# Reading the interface between a minibinder and a DUF421 protein

The target is a DUF421 domain-containing protein from Sphaerobacter, possibly just one domain of it, and the binder has 66 residues. All structures and binding outcomes here come from computation, not measurement.

Target sequence: MLEQRPYTPQELLAWCRLTGLTLVGLALAYVREREGGIDGFIDYAAARLGETWGAMGTPGVEASTLLLQLSAEALGGDVHSRAMTAEEGEIVISDLPGDGLPEALEDRFDMTVTVDDILGVAGVSREEMNRLYDVLGGIVTGAGYAYAREPEGSEQRLTVRA

Starting binder: SEEEKEQVLRARQAFANGILLSDDPDKKITVRLTVAGKDYEISAIVGDKESIKKAGQAFAKIFNSV

Predicted structure:
Amino acid sequence: MLEQRPYTPQELLAWCRLTGLTLVGLALAYVREREGGIDGFIDYAAARLGETWGAMGTPGVEASTLLLQLSAEALGGDVHSRAMTAEEGEIVISDLPGDGLPEALEDRFDMTVTVDDILGVAGVSREEMNRLYDVLGGIVTGAGYAYAREPEGSEQRLTVRA
Amino acid sequence: SEEEKEQVLRARQAFANGILLSDDPDKKITVRLTVAGKDYEISAIVGDKESIKKAGQAFAKIFNSV
């Protein structure tokens, strides 16, 4: 039976993330096909984000790590842990899309949607989608800090270094 | 508090996106923020790098105060 009640904020967020990540994935697939890879786009996008945030100056490692976390969560990553010192921040976060995205839609529609279904529609690999974290890394490098991402199983470790 | 720090950073993010998405270098971007019982208004001109730097400093000051 199809429900006709308004979406909860969580359901609406899941819808926005599903739609947004699918459209971005399609754009990445298009770029890959025409340019032989997505590195040029990732570098361009990271640089564009970094310009404005760099002009605003460095807010410190704590603020940069929190900005990275908030941006990654908005994109759909599920943060598993965060650690910060004055010199280094670390975020361990899910692959994109995060596990919670399909769950919210399953609850509403009593159906199963997997991460592989989303990637399949977009025509991109999991690692290609995870490169979107590197776009957000422009926030960190634009602030004058070092950014790194290291895959660890089904998680991604993002770091901020002074 | 961390919740207040995050509120400041979300306002900073909205401000930065406003600057990034504007194609008019003379446009003024303004963000209003209420945190810890105080009201703030932070502005910059899109094409004016010094005003953007000053806005960033204002956000950093608020962030460190909460």
């Amino acid at each position: 039976m199809l429900e006709q009640r308004p979406y909860t904020p969580q359901e609406l967020l899941a819808w926005c993330r599903l739609t947004g990540l699918t459209l971005v994935g399609l754009a990445l697939a298009y770029v890959r096909e025409r340019e032989g890879g997505i590195d040029g786009f990732i570098d361009y996008a990271a640089a564009r984000l970094g310009e404005t945030w760099g002009a605003m100056g460095t807010p410190g490692v704590e603020a940069s790590t929190l900005l990275l976390q908030l941006s990654a969560e908005a994109l759909g990553g599920d943060v598993h842990s965060r650690a910060m010192t004055a010199e280094e921040g670390e975020i361990v976060i899910s692959d994109l899309p995060g596990d919670g995205l399909p769950e919210a839609l399953e609850d509403r529609f009593d159906m199963t949607v997997t991460v592989d279904d989303i990637l399949g529609v977009a025509g991109v690999s999991r690692e290609e989608m995870n490169r979107l974290y590197d776009v957000l890394g422009g926030i960190v490098t634009g602030a004058g800090y070092a950014y790194a991402r290291e895959p660890e199983g089904s998680e991604q470790r993002l770091t901020v270094r002074a | 508090s961390e919740e207040e720090k995050e509120q400041v950073l979300r306002a900073r993010q909205a401000f930065a996106n406003g600057i990034l998405l504007s194609d008019d270098p003379d446009k003024k971007i303004t963000v209003r923020l209420t945190v810890a019982g105080k009201d703030y208004e932070i502005s910059a001109i899109v094409g004016d790098k010094e005003s953007i730097k000053k806005a960033g400093q204002a956000f950093a000051k608020i962030f460190n105060s909460v």

The binder lays two helices against a largely helical site. Along helix 1, L9 rests on target A63, L66 and L67, R12 and F15 on target M56, and Q13 and A16 on target W53. From helix 2, I52 and F59 also meet target M56, while F63 lies against target E62, A63 and L66.

Each round is compared with the reference, the best design so far.

## Round 1: F63R

The F63R variant is predicted to have lower affinity. The helix 2 phenylalanine packs against target E62, A63 and L66, whereas with arginine the binder cannot be placed reliably. Although arginine could in principle pair with that glutamate, this patch probably suits a nonpolar ring better.

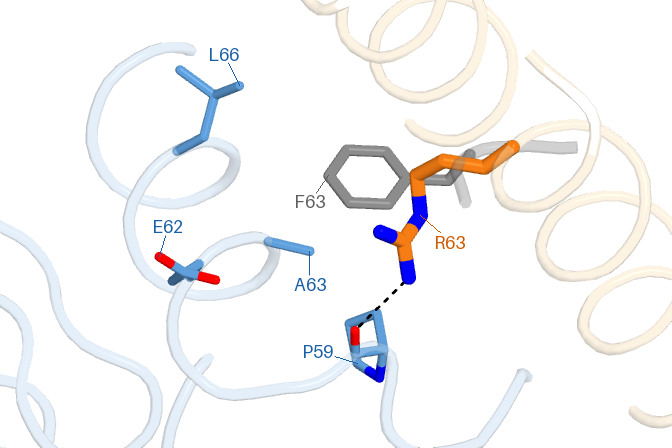
F63R beside target P59, E62, A63 and L66, with the old side chain gray, the new one orange and target residues blue. The close-ups each come from a single predicted structure, whose polar contacts are dashed; some don't hold up in repeat predictions, and the text doesn't count them.

## Round 2: Q57W

The computed effect of Q57W on binding is detrimental. At this helix 2 position, glutamine and tryptophan both only graze target M56, so the large ring finds little to cover. Binder R12 gains contact with target W53, but the contacts leave the decline unexplained.

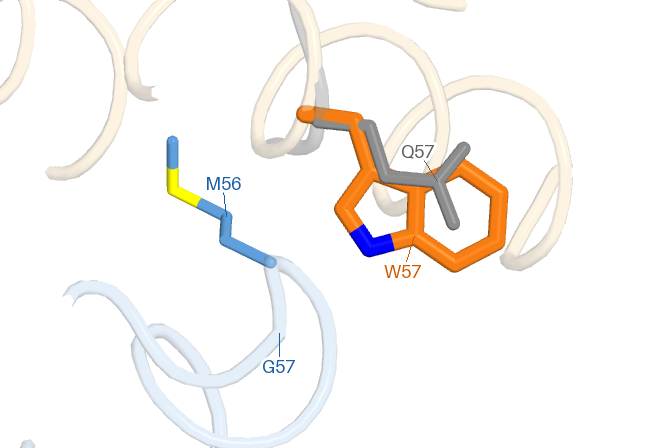
Q57W near target M56 and G57.

## Round 3: E6D

Introduced into this binder, E6D is a predicted setback. The helix 1 glutamate brushes target L70 and R82, while aspartate brushes only L70. Binder R12 again picks up target W53. Shortening the side chain may leave a charge near leucine with less reach toward the arginine.

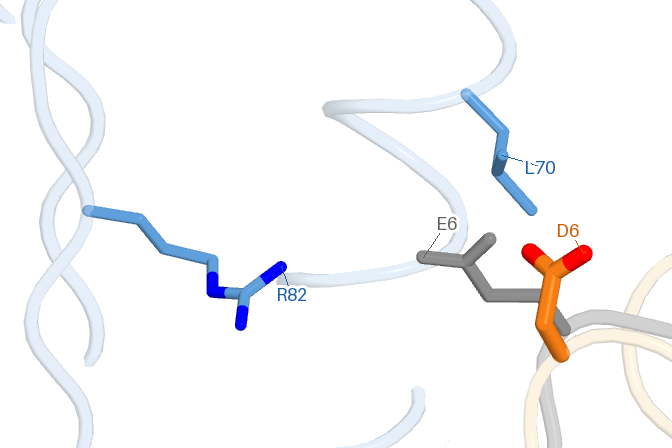
E6D with target L70 and R82.

## Round 4: E2F

E2F is modelled as an affinity-neutral change, so the reference stays. Near the start of helix 1, a salt bridge to target R82 gives way to packing against target L66 and R82. The two interactions may be worth about the same.

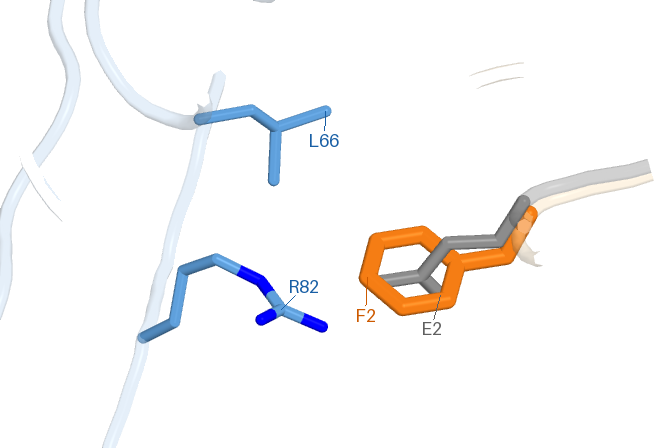
E2F with target L66 and R82.

## Round 5: E6L

The predicted effect of E6L on binding is favorable, and this variant becomes the reference. Where glutamate only skims target L70 and R82, leucine packs against target L66 and L70. Taken with E6D, this suggests that the neighboring leucines matter more here than the arginine, and favor a nonpolar partner.

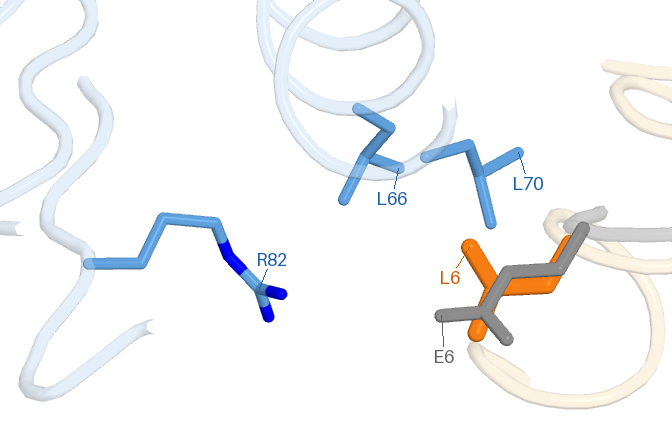
E6L among target L66, L70 and R82.

## Round 6: R12H and F63V

Together, R12H and F63V are a large setback for predicted binding. Binder R12 lies against target M56, P59 and L67 and hydrogen-bonds to the backbone of target G57; histidine only packs on target W53 and M56. Valine loses the contacts of F63, and binder K5 leaves target E62. Both helices give up contacts, so neither substitution alone can be blamed.

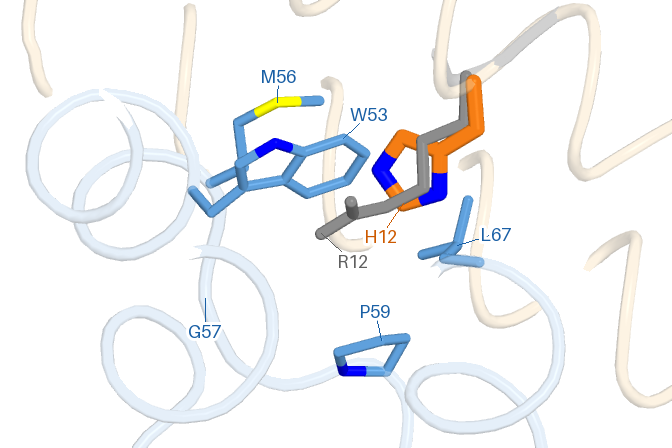
R12H with target W53, M56, G57, P59 and L67.

## Round 7: L20K

L20K is predicted to reduce affinity. The helix 1 leucine lightly touches target R48, L49 and T52. Lysine forms a salt bridge with target E51 but also sits near the positive target R48. Binder R12 and I19 lose their packing on target L67 and T52 respectively, and binder Q13 loses its hydrogen bond to target S71. Repulsion and these losses plausibly outweigh the new bridge.

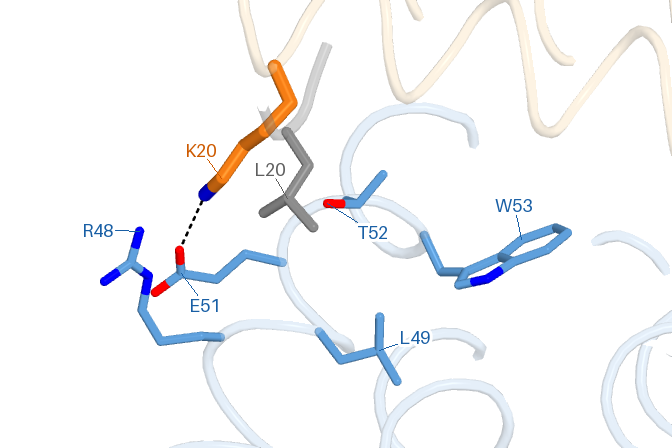
L20K with target R48, L49, E51, T52 and W53.

## Round 8: I19T and F63D

The computed effect of I19T with F63D is strongly detrimental, and no dependable binding geometry emerges. Threonine shrinks the helix 1 side chain that packs on target T52, while aspartate puts a negative charge where the ring meets target E62. Either could hurt, and this round cannot separate them.

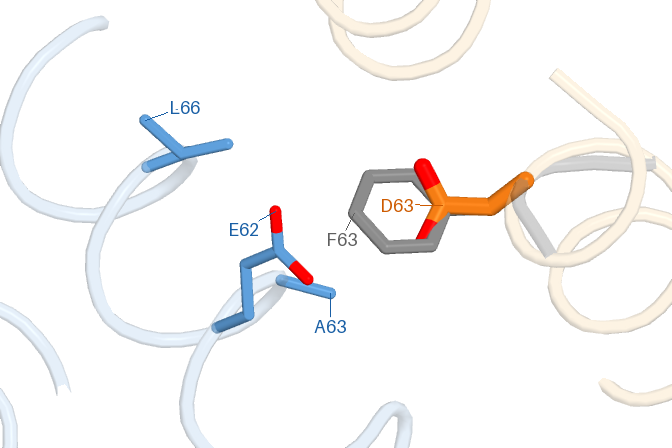
F63D, laid onto the earlier design's pose, with target E62, A63 and L66.

## Round 9: L9N and R12Y

Combining L9N and R12Y is a major predicted setback. In the reference, L9 nestles against target A63, L66 and L67, and R12 reaches the target G57 backbone. The variant's placement is too uncertain to assign contacts. A polar asparagine seems ill suited to that hydrophobic patch, though tyrosine may contribute too.

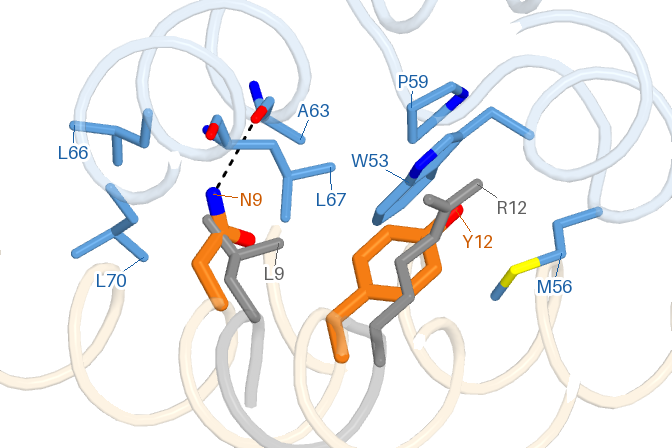
R12Y and L9N with target W53, M56, P59, A63, L66, L67 and L70.

## Round 10: A16N and L20T

The variant carrying A16N and L20T has much lower predicted affinity, again without a trustworthy pose. Binder A16 sits against target W53, and L20 skims target R48, L49 and T52. Asparagine may crowd the tryptophan, but its effect is entangled with that of the smaller, more polar threonine.

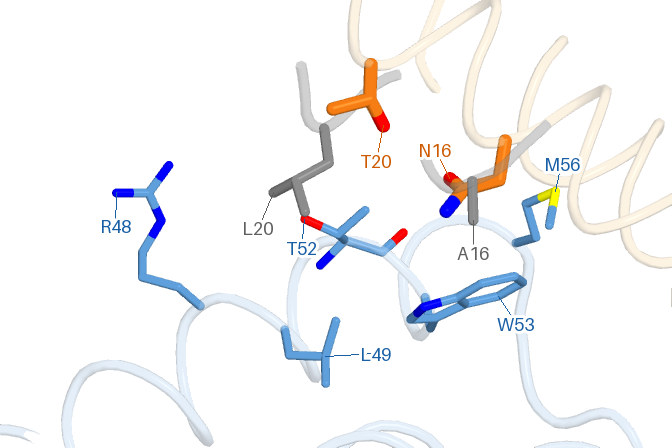
A16N and L20T with target R48, L49, T52, W53 and M56.

## Round 11: K53I

The modelled effect of K53I on binding is detrimental. On helix 2, either side chain makes only glancing contact with target A55 and M56. Helix 1 contacts rearrange: L9 gains target L70 and R12 bonds to the target W53 backbone, but R12, Q13 and I19 suffer the same losses as in round 7. The cost may therefore be indirect.

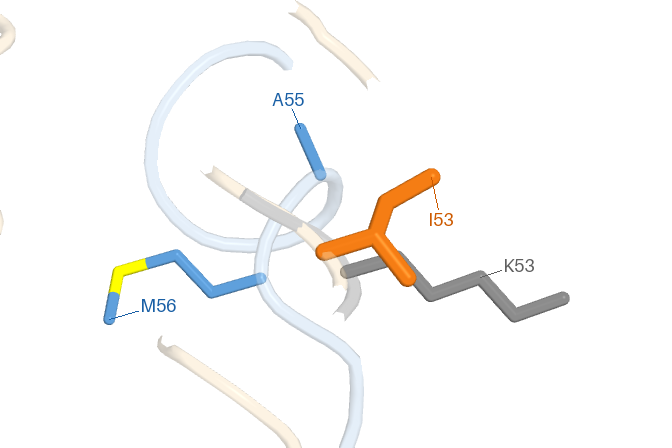
K53I near target A55 and M56.

## Round 12: F15V and F63V

The pairing of F15V and F63V is neutral for predicted binding, and the reference stays. Valine at helix 1 position 15 still packs on target M56. Valine at 63 makes no lasting contact, and binder K5 again leaves target E62. A gain at one site could be masking a loss at the other.

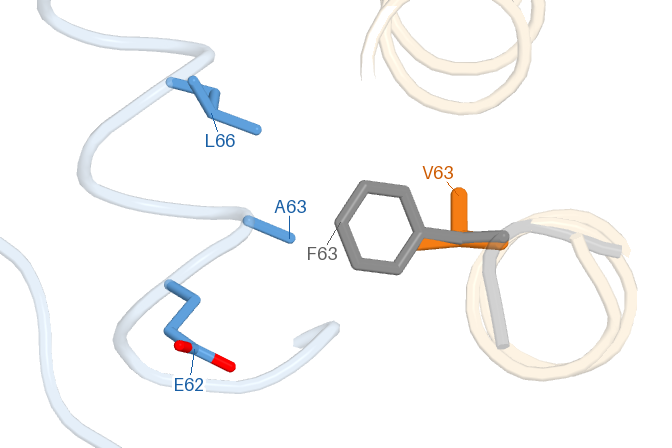
F63V with target E62, A63 and L66.

## Round 13: F15V and K54E

F15V with K54E is predicted to enhance affinity, and both enter the reference. Valine keeps the contact with target M56, while helix 2 position 54 has no steady target contact with either charge. Binder Q13 now also packs against target L67 and L70. That closer fit may explain the gain, but neither substitution is tested alone.

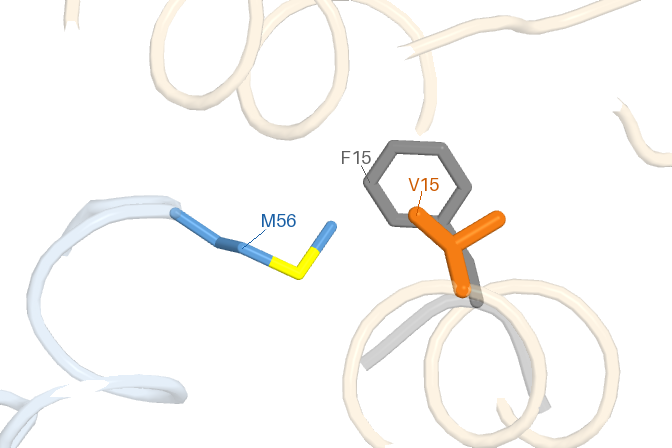
F15V with target M56.

## Round 14: R12M

The computed effect of R12M on binding is favorable, and it is carried forward. Arginine hydrogen-bonds to the backbone of target M56 and G57 and packs on target M56 and L67. Methionine instead packs on target W53 and M56, while binder L20 and F59 lose contact with target T52 and M56 respectively. Histidine reaches the same pair in round 6, so methionine's advantage may lie in its flexible, nonpolar chain, although F63V clouds that comparison.

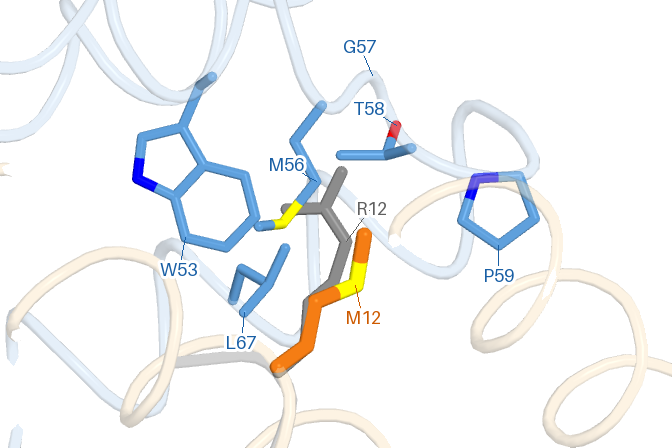
R12M with target W53, M56, G57, T58, P59 and L67.

## Round 15: F63L

Introduced into the reference, F63L is a predicted setback. The ring now spans target P59, E62 and A63, but leucine reaches only P59. Binder K5 and L9 lose target E62 and A63 respectively, although binder L20 and F59 regain their contacts. Being hydrophobic is apparently not enough here; the ring's breadth seems to help.

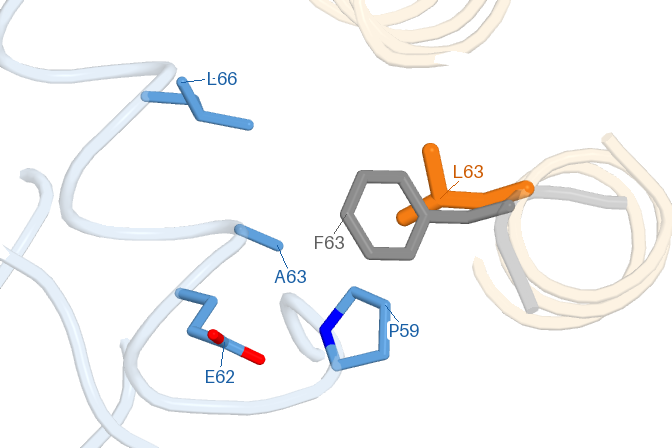
F63L with target P59, E62, A63 and L66.

## Round 16: N64A

N64A leaves predicted affinity about the same and is not kept. At the end of helix 2, asparagine just grazes target P59, and alanine has no steady contact. Binder K5 trades packing against target E62 for a salt bridge with it. Position 64 appears peripheral.

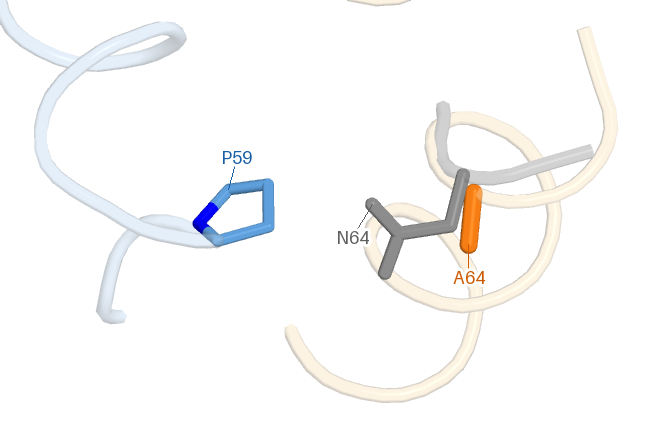
N64A near target P59.

## What this target wants from a binder

The best design is that of round 14, carrying E6L, R12M, F15V and K54E. Its interface is modelled with confidence, and its predicted binding is far better than the starting design's.

Final binder: SEEEKLQVLRAMQAVANGILLSDDPDKKITVRLTVAGKDYEISAIVGDKESIKEAGQAFAKIFNSV

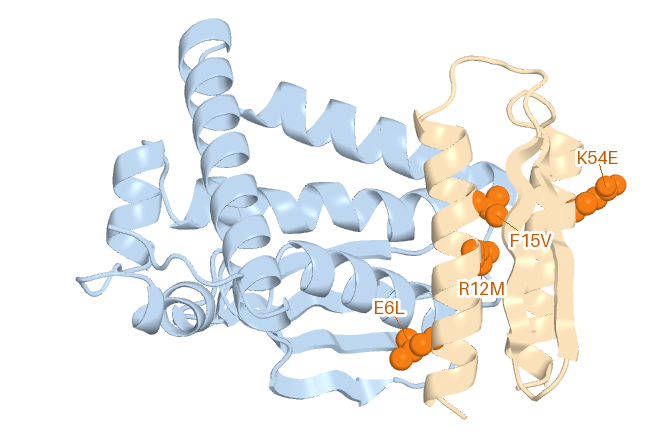
The final complex, with the target pale blue, the binder pale orange and side chains that differ from the start as orange spheres.

The predictions favor a largely nonpolar face on helix 1: leucines at 6 and 9 against the target's L66, L67 and L70 patch, and methionine at 12 against target W53 and M56. Binder Q13 adds packing and a hydrogen bond to target S71. Valine suffices at 15, and the best design retains a small A16 and hydrophobic I19 and L20. On helix 2, I52 covers target A55 and M56, and phenylalanine at 63 beats both leucine and arginine. Positions 2 and 64 appear more tolerant.

The predictions argue against aspartate at 6, lysine at 20 near target R48, and hydrophobic replacements at 53 and 57, which scarcely reach the target. Polar residues at 9, 16 and 19 also look risky, though that evidence comes only from paired substitutions.